# Mutating a minibinder against a Bacillus Panacea domain protein

The site on this target, an antitoxin SocA-like Panacea domain-containing protein from Bacillus, posed a mixed chemical problem. Its helices presented aliphatic and aromatic side chains among charged ones, beside an acidic C-terminal tail, so a binder had to cover nonpolar surface while accommodating nearby charge. All structures and binding changes were computed from modelled interfaces, not measured.

Target sequence: MEMVYSALEVAKWFLVRNNAAINEFGSENLTHLKLQKLMYYAQGIHLAYTSEELFSDELFAWEHGPVAPRVYEEYKGNREILFKPTEDDLNIFKHVQSKEVTRNVLEVVYEHYGKYSAWHLRNMTHDERPWLETQLNDVIDKDLIREFFEAEVLEGNE

Starting 94-residue binder: GYAEEVKRLLDEIKNDPEKRRETLKKLKKVKSKKKKEAEKEGSPKANKLAFDISFNLVVILLILKAIGEGDEKSVEFLVRMLVTHALKVLRRNS

Structure prediction before any mutation:
Amino acid sequence: MEMVYSALEVAKWFLVRNNAAINEFGSENLTHLKLQKLMYYAQGIHLAYTSEELFSDELFAWEHGPVAPRVYEEYKGNREILFKPTEDDLNIFKHVQSKEVTRNVLEVVYEHYGKYSAWHLRNMTHDERPWLETQLNDVIDKDLIREFFEAEVLEGNE
Amino acid sequence: GYAEEVKRLLDEIKNDPEKRRETLKKLKKVKSKKKKEAEKEGSPKANKLAFDISFNLVVILLILKAIGEGDEKSVEFLVRMLVTHALKVLRRNS
């Protein structure tokens, strides 16, 4: 059975992962906007390759793209998230990291999508079916996310 | 095709740590160059192929890391991911 996480647990994976990159390479802090876009792409990639959700929380079509509101509430206030990992955060990271499918999807998303600016990713979401086909402030249908990402990344076996 | 060439490369470096290290250096350089090009363009449409190739490069780097760590389950999953996406990219551009 596939483990499903909360959106906040996945967000903490990204924040701990990025903290390691800050310490090792001097990478930038994640912004709130960028974190939300990485969350969306992680859910989409995971749905496409496994047919299962990565996290149970709904994504909503907000003005600047898909958003998990619980993650927004946790980190709202500043554009950059000044993240200092606690022991609990590291335990959450290890928990999420423990399954090979999960950690590899998250690493692919962090490395590939994470190289783009928050605004570039935001603009990408505005050209994609999940956001375009959802009324502003409504829940983005999880099946729509899955269908869009399958079409983008999977071999077309018709 | 592209997927077959990827499998051939992985077979070549499977048991050669020196070639793995050299290949990782090359791929990191290509990844850095593609990052700069993506930032300059500002339009995903104009660089769709470059975007797709960058995805494949990231997956290849993760495969090489998983091989070096002896993480066979990750290798199996990531190779499937790479082959599937490489075939899609080839279809999209044929």
């Amino acid at each position: 059975m596939e483990m499903v996480y909360s959106a906040l647990e996945v967000a903490k994976w990204f924040l701990v992962r990025n903290n390691a990159a800050i310490n090792e390479f001097g990478s930038e802090n994640l912004t709130h906007l960028k974190l939300q876009k990485l969350m969306y792409y992680a859910q989409g990639i995971h749905l496409a390759y496994t047919s299962e959700e990565l996290f149970s929380d709904e994504l909503f079509a907000w003005e600047h793209g898909p958003v998990a509101p619980r993650v927004y509430e946790e980190y709202k206030g500043n554009r950059e998230i000044l993240f200092k990992p606690t022991e609990d955060d590291l335990n959450i990271f290890k928990h999420v990291q423990s399954k090979e499918v999960t950690r590899n999807v998250l690493e692919v998303v962090y490395e590939h999508y994470g190289k783009y600016s928050a605004w570039h990713l935001r603009n990408m979401t505005h050209d994609e079916r999940p956001w375009l086909e959802t009324q502003l402030n409504d829940v983005i249908d999880k099946d729509l996310i899955r269908e869009f990402f399958e079409a983008e990344v999977l071999e077309g076996n018709e | 095709g592209y997927a077959e060439e990827v499998k051939r490369l992985l077979d070549e470096i499977k048991n050669d740590p020196e070639k793995r290290r050299e290949t990782l250096k090359k791929l990191k350089k290509v990844k850095s160059k593609k990052k700069k090009e993506a930032e300059k363009e500002g339009s995903p449409k104009a660089n769709k192929l470059a975007f797709d190739i960058s995805f494949n490069l990231v997956v290849i780097l993760l495969i090489l890391k998983a091989i070096g760590e002896g993480d066979e389950k990750s290798v199996e999953f990531l190779v499937r991911m790479l082959v599937t996406h490489a075939l899609k990219v080839l279809r999209r551009n044929s």

Each variant was made from, and compared with, the parent sequence, meaning the best binder up to that point.

## 1. T84S

T84S was predicted to stabilize the complex and was carried forward. In binder helix 4, Thr84 had grazed the target's Val153, Leu154 and Glu155. Serine, a methyl group smaller, kept these marginal contacts and also brushed Tyr49. So small a change did not explain the gain.

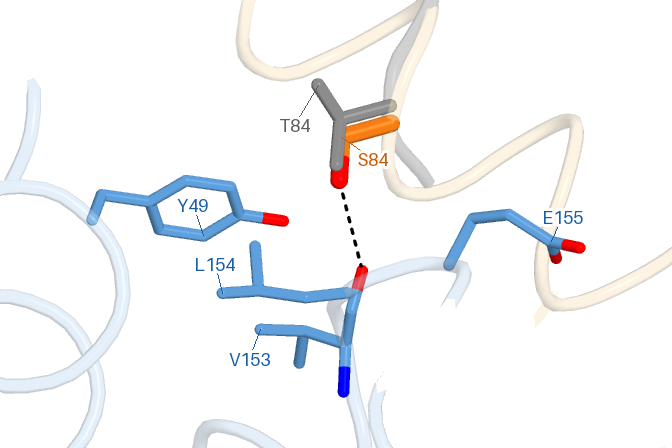
T84S near target Tyr49, Val153, Leu154 and Glu155, with the old side chain gray, the new one orange and target residues blue. These views use one predicted model apiece and draw its polar contacts as dashes; the text goes by what most predictions agree on, which may be fewer bonds.

## 2. L87P

With L87P, predicted affinity decreased sharply. Leu87 had rested against target Glu155, whereas proline made no steady contact. Binder Lys88 also lost its packing against Val153 and Leu154, and binder Arg91 its salt bridge to Glu155. Proline lacks a backbone NH and probably distorted helix 4 where it met the tail.

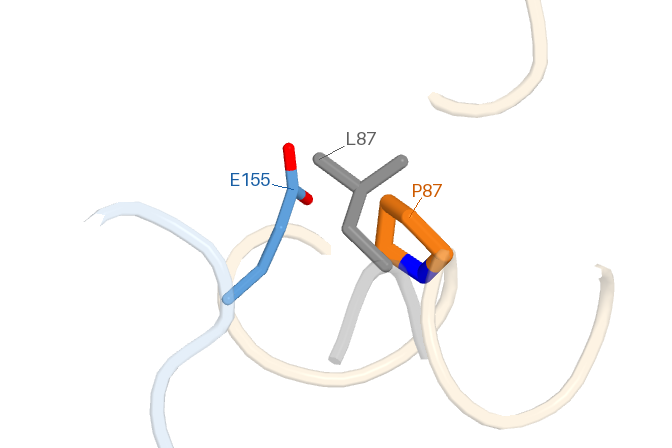
L87P beside target Glu155.

## 3. S54A

S54A left predicted binding essentially unchanged. Ser54, in helix 3, had hydrogen-bonded to the target's His112 and Lys115, while alanine only skimmed His112. The hydroxyl apparently added little net stability, perhaps because water could satisfy the same partners.

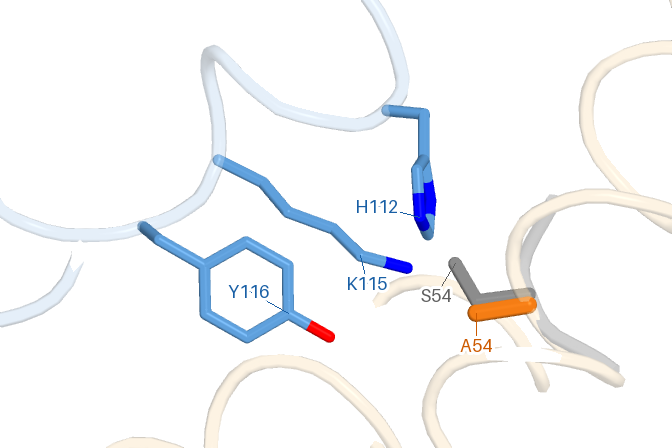
S54A with target His112, Lys115 and Tyr116.

## 4. M81E

M81E was expected to reduce affinity severely. Met81, in helix 4, had lain against target Tyr49 and Val108. The variant could not be placed on the target with confidence, so its contacts were unknown. The likely problem was the cost of stripping water from a carboxylate on a nonpolar patch.

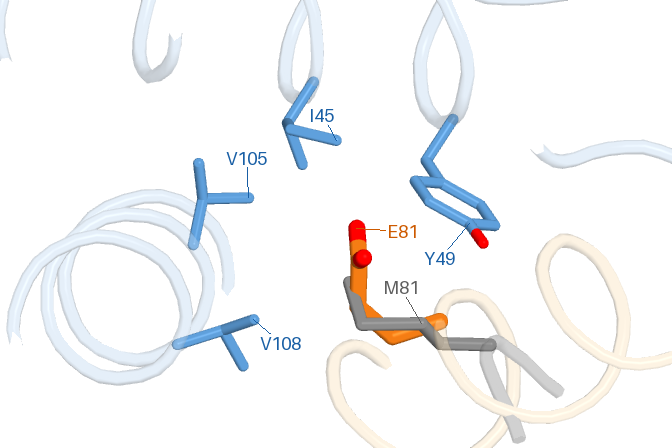
M81E, laid onto the earlier design's pose, with target Ile45, Tyr49, Val105 and Val108.

## 5. R92H

Predicted binding was reduced by R92H. Near the end of helix 4, Arg92 had formed a salt bridge with target Glu152 and a hydrogen bond to its backbone. Histidine, shorter and mostly neutral, held no lasting contact, although this alone did not establish the cause of the loss.

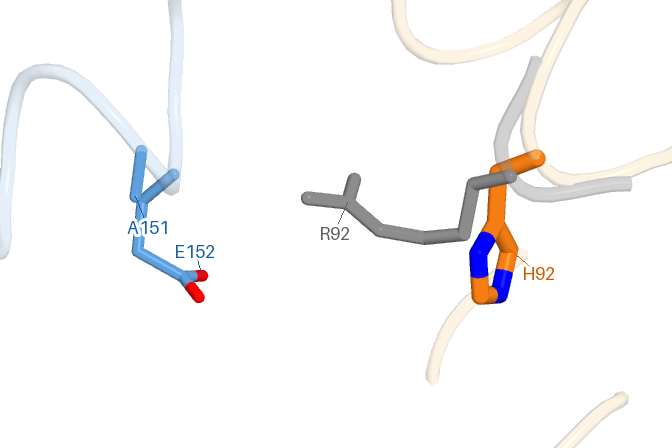
R92H near target Ala151 and Glu152.

## 6. H85V

H85V produced a large predicted loss. His85 had packed against target Val153, but valine met Leu154 instead. Binder Phe77 also lost contact with Tyr49, and binder Lys88 with Glu152 and Val153. Replacing the flat ring with a short, branched side chain may have changed how helix 4 sat on the target.

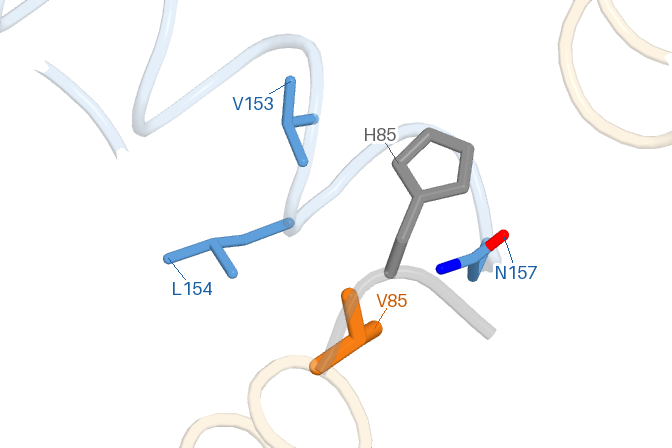
H85V with target Val153, Leu154 and Asn157, the old binder laid onto the new pose.

## 7. K31L

K31L was expected to enhance affinity, and it joined T84S in the parent sequence. Lys31, in helix 2, had formed a salt bridge with target Glu111 in the starting design but by now only grazed target Lys115. Leucine made no steady target contact, while binder Phe55 gained packing against Ile45. The benefit may have been indirect, or may have come from removing a positive charge near Lys115.

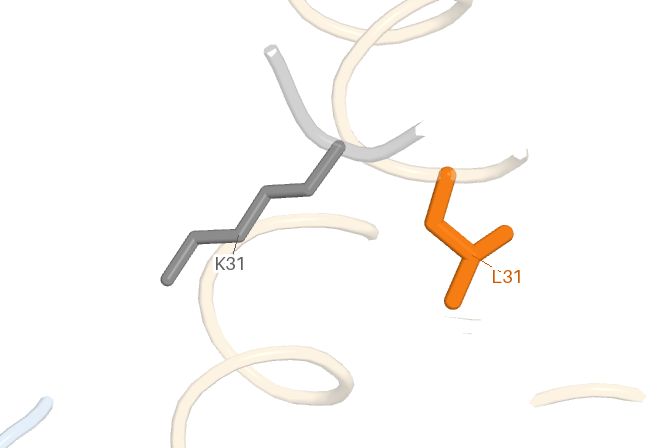
K31L, the old binder laid onto the new pose, with no target residue close enough to be drawn.

## 8. K73S

Predicted affinity held steady with K73S. Lys73, early in helix 4, had leaned on target Glu100, and serine hydrogen-bonded to that residue instead. The new bond evidently offered no net advantage over the long, charged side chain.

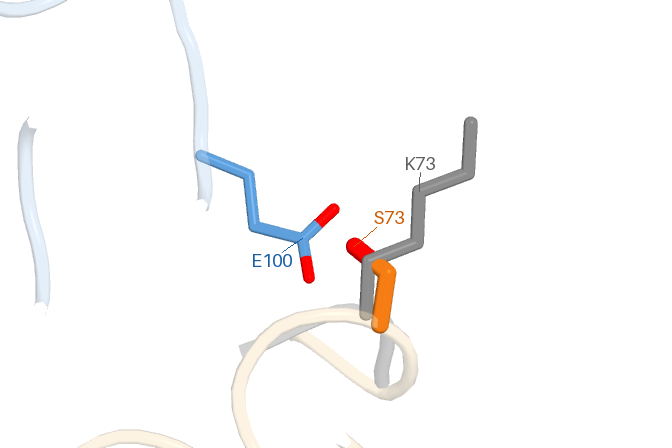
K73S beside target Glu100.

## 9. K73L

K73L gave neither a predicted gain nor a loss. Leucine packed against target Glu100 as lysine had, suggesting that this contact did not require a positive charge.

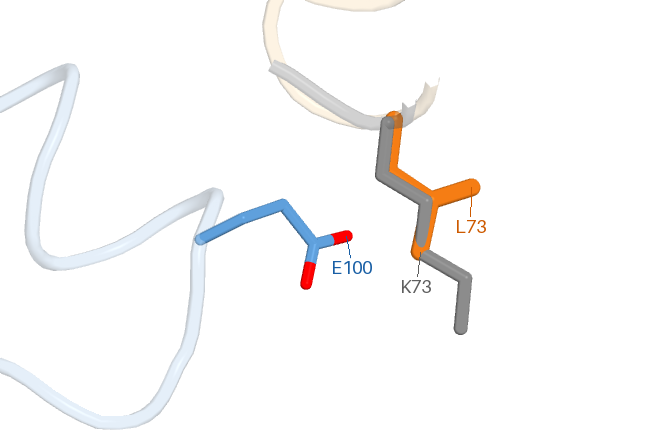
K73L beside target Glu100.

## 10. K73N

For K73N, predicted binding was again about the same. Asparagine's neutral amide took lysine's place against target Glu100. With small, nonpolar and amide side chains all tolerated, position 73 appeared chemically undemanding, and the parent sequence kept lysine.

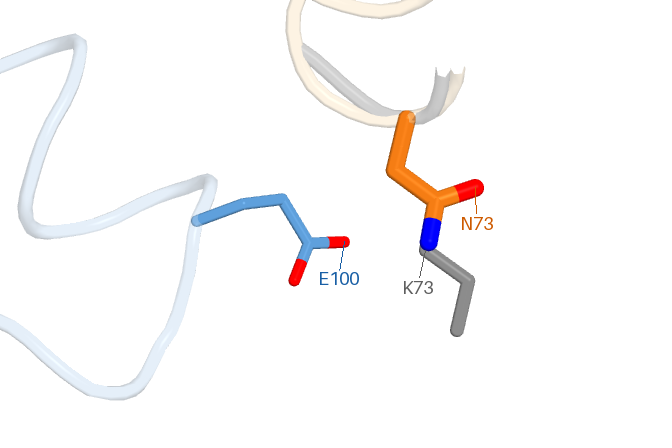
K73N beside target Glu100.

## 11. K48H

K48H had little effect on predicted affinity. The salt bridge from Lys48, in helix 3, to target Glu152 gave way to a glancing histidine contact. Ion pairs often contribute little when exposed to water, which may have applied here.

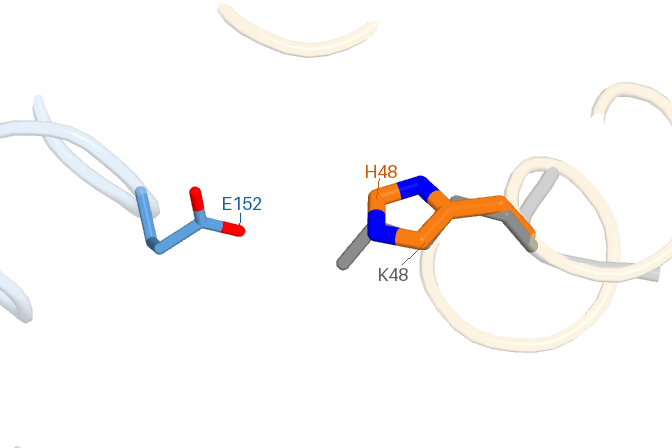
K48H near target Glu152.

## 12. R91E

The charge reversal R91E was predicted to leave stability roughly unchanged. Arg91, in helix 4, had formed salt bridges with target Glu155 and Glu158. Glutamate packed against Glu155 despite their like charges and hydrogen-bonded to the Gly156 backbone, while binder Ser84 lost its backbone hydrogen bond with Glu155. The tail may have been flexible enough to accommodate either charge.

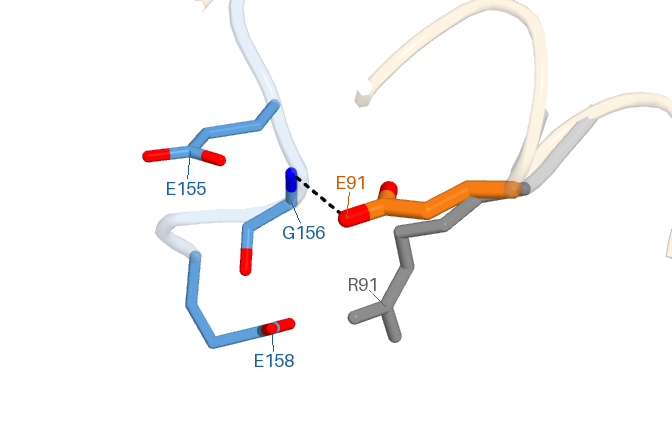
R91E with target Glu155, Gly156 and Glu158.

## 13. R92N

Predicted binding was essentially unchanged by R92N. Asparagine gave up arginine's salt bridge and hydrogen bond to target Glu152, and the backbone bond between binder Ser84 and target Glu155 also disappeared. Histidine had lost the same Glu152 contacts in an earlier parent sequence, so their absence did not explain why the two variants fared differently.

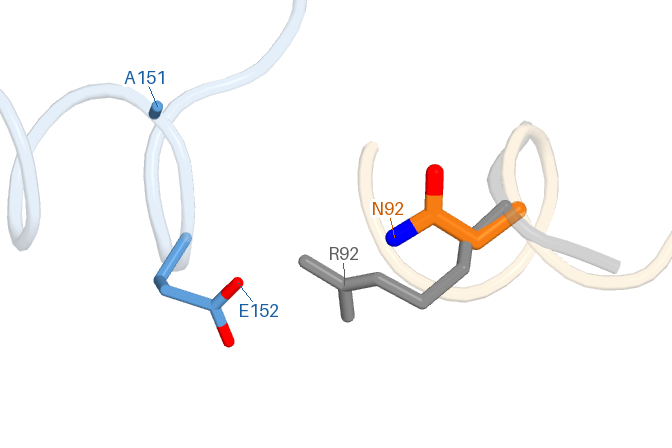
R92N near target Ala151 and Glu152.

## 14. F77I

F77I made no appreciable difference to predicted affinity. In helix 4, Phe77 had covered the target's Tyr49, Val101, Asn104 and Val105. The smaller isoleucine packed against Glu100 and Val101, and binder Phe55 lost contact with Ile45. An aliphatic side chain apparently sufficed, and the Phe55 contact gained with K31L seemed dispensable.

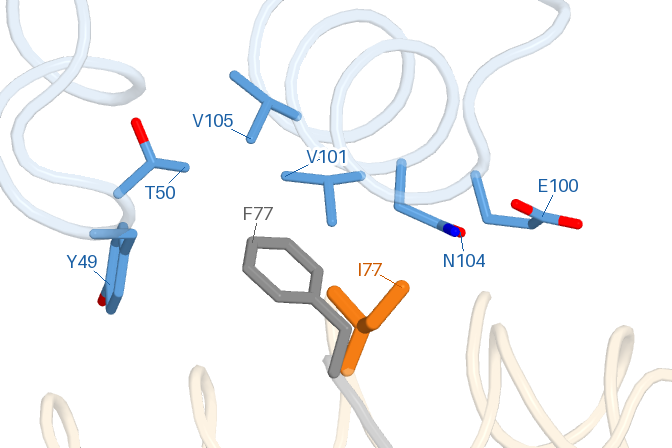
F77I with target Tyr49, Thr50, Glu100, Val101, Asn104 and Val105.

## 15. S74D

S74D was predicted to be neutral for binding. Ser74, in helix 4, had hydrogen-bonded to target Arg103 and Asn104. Aspartate kept a hydrogen bond to Asn104, packed against it and formed a salt bridge with Arg103, but the binder's loop residue Asp71 lost its own bridge to that arginine. One ion pair seemed simply to replace another.

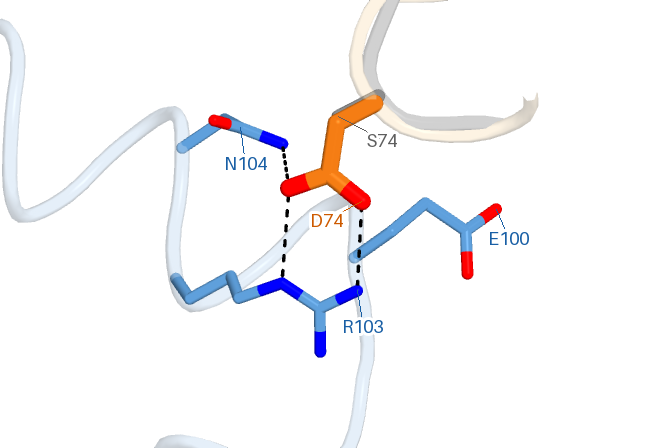
S74D with target Glu100, Arg103 and Asn104.

## 16. S84T

The reversion S84T left predicted affinity about level. In this parent sequence, Ser84 had hydrogen-bonded to the backbone of target Glu155, while threonine only brushed Tyr49, Val153 and Leu154. Serine was retained, but its earlier advantage was not reproduced alongside Leu31, so the preference appeared uncertain or dependent on context.

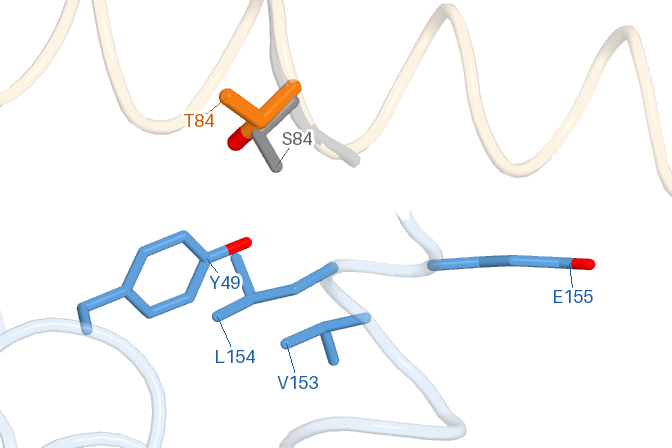
S84T with target Tyr49, Val153, Leu154 and Glu155.

## Final design and interface requirements

The best design carried T84S and K31L. Its interface was modelled with confidence, and its predicted binding was greatly improved over the start.

Final binder sequence: GYAEEVKRLLDEIKNDPEKRRETLKKLKKVLSKKKKEAEKEGSPKANKLAFDISFNLVVILLILKAIGEGDEKSVEFLVRMLVSHALKVLRRNS

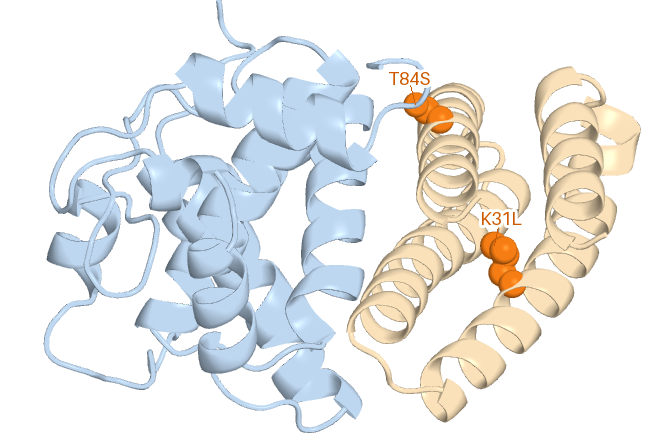
The final complex, with the target pale blue, the binder pale orange and side chains that differ from the start as orange spheres.

The predictions favored a nonpolar center. Binder Phe51, Phe55, Val58, Val59 and Leu62, in helix 3, covered target residues including Val108, His112 and Tyr113, although these binder positions were not varied. In helix 4, the predictions favored methionine at 81 against target Tyr49 and Val108, histidine at 85 against Val153, and leucine at 87 against Glu155, each tested against a single alternative. Position 77 accepted either phenylalanine or isoleucine. Leucine was preferred to lysine at 31, and serine at 84 was at least as good as threonine.

Polar contacts at binder positions 48, 54, 73, 74 and 91 were replaceable individually, and none of the mutations there brought a predicted gain, even with a new hydrogen bond or salt bridge. The predictions argued against histidine at 92 and, most strongly, against a negative charge at 81, valine at 85 and proline at 87, in the stretch of helix 4 that spanned the target's nonpolar patch and the start of its tail.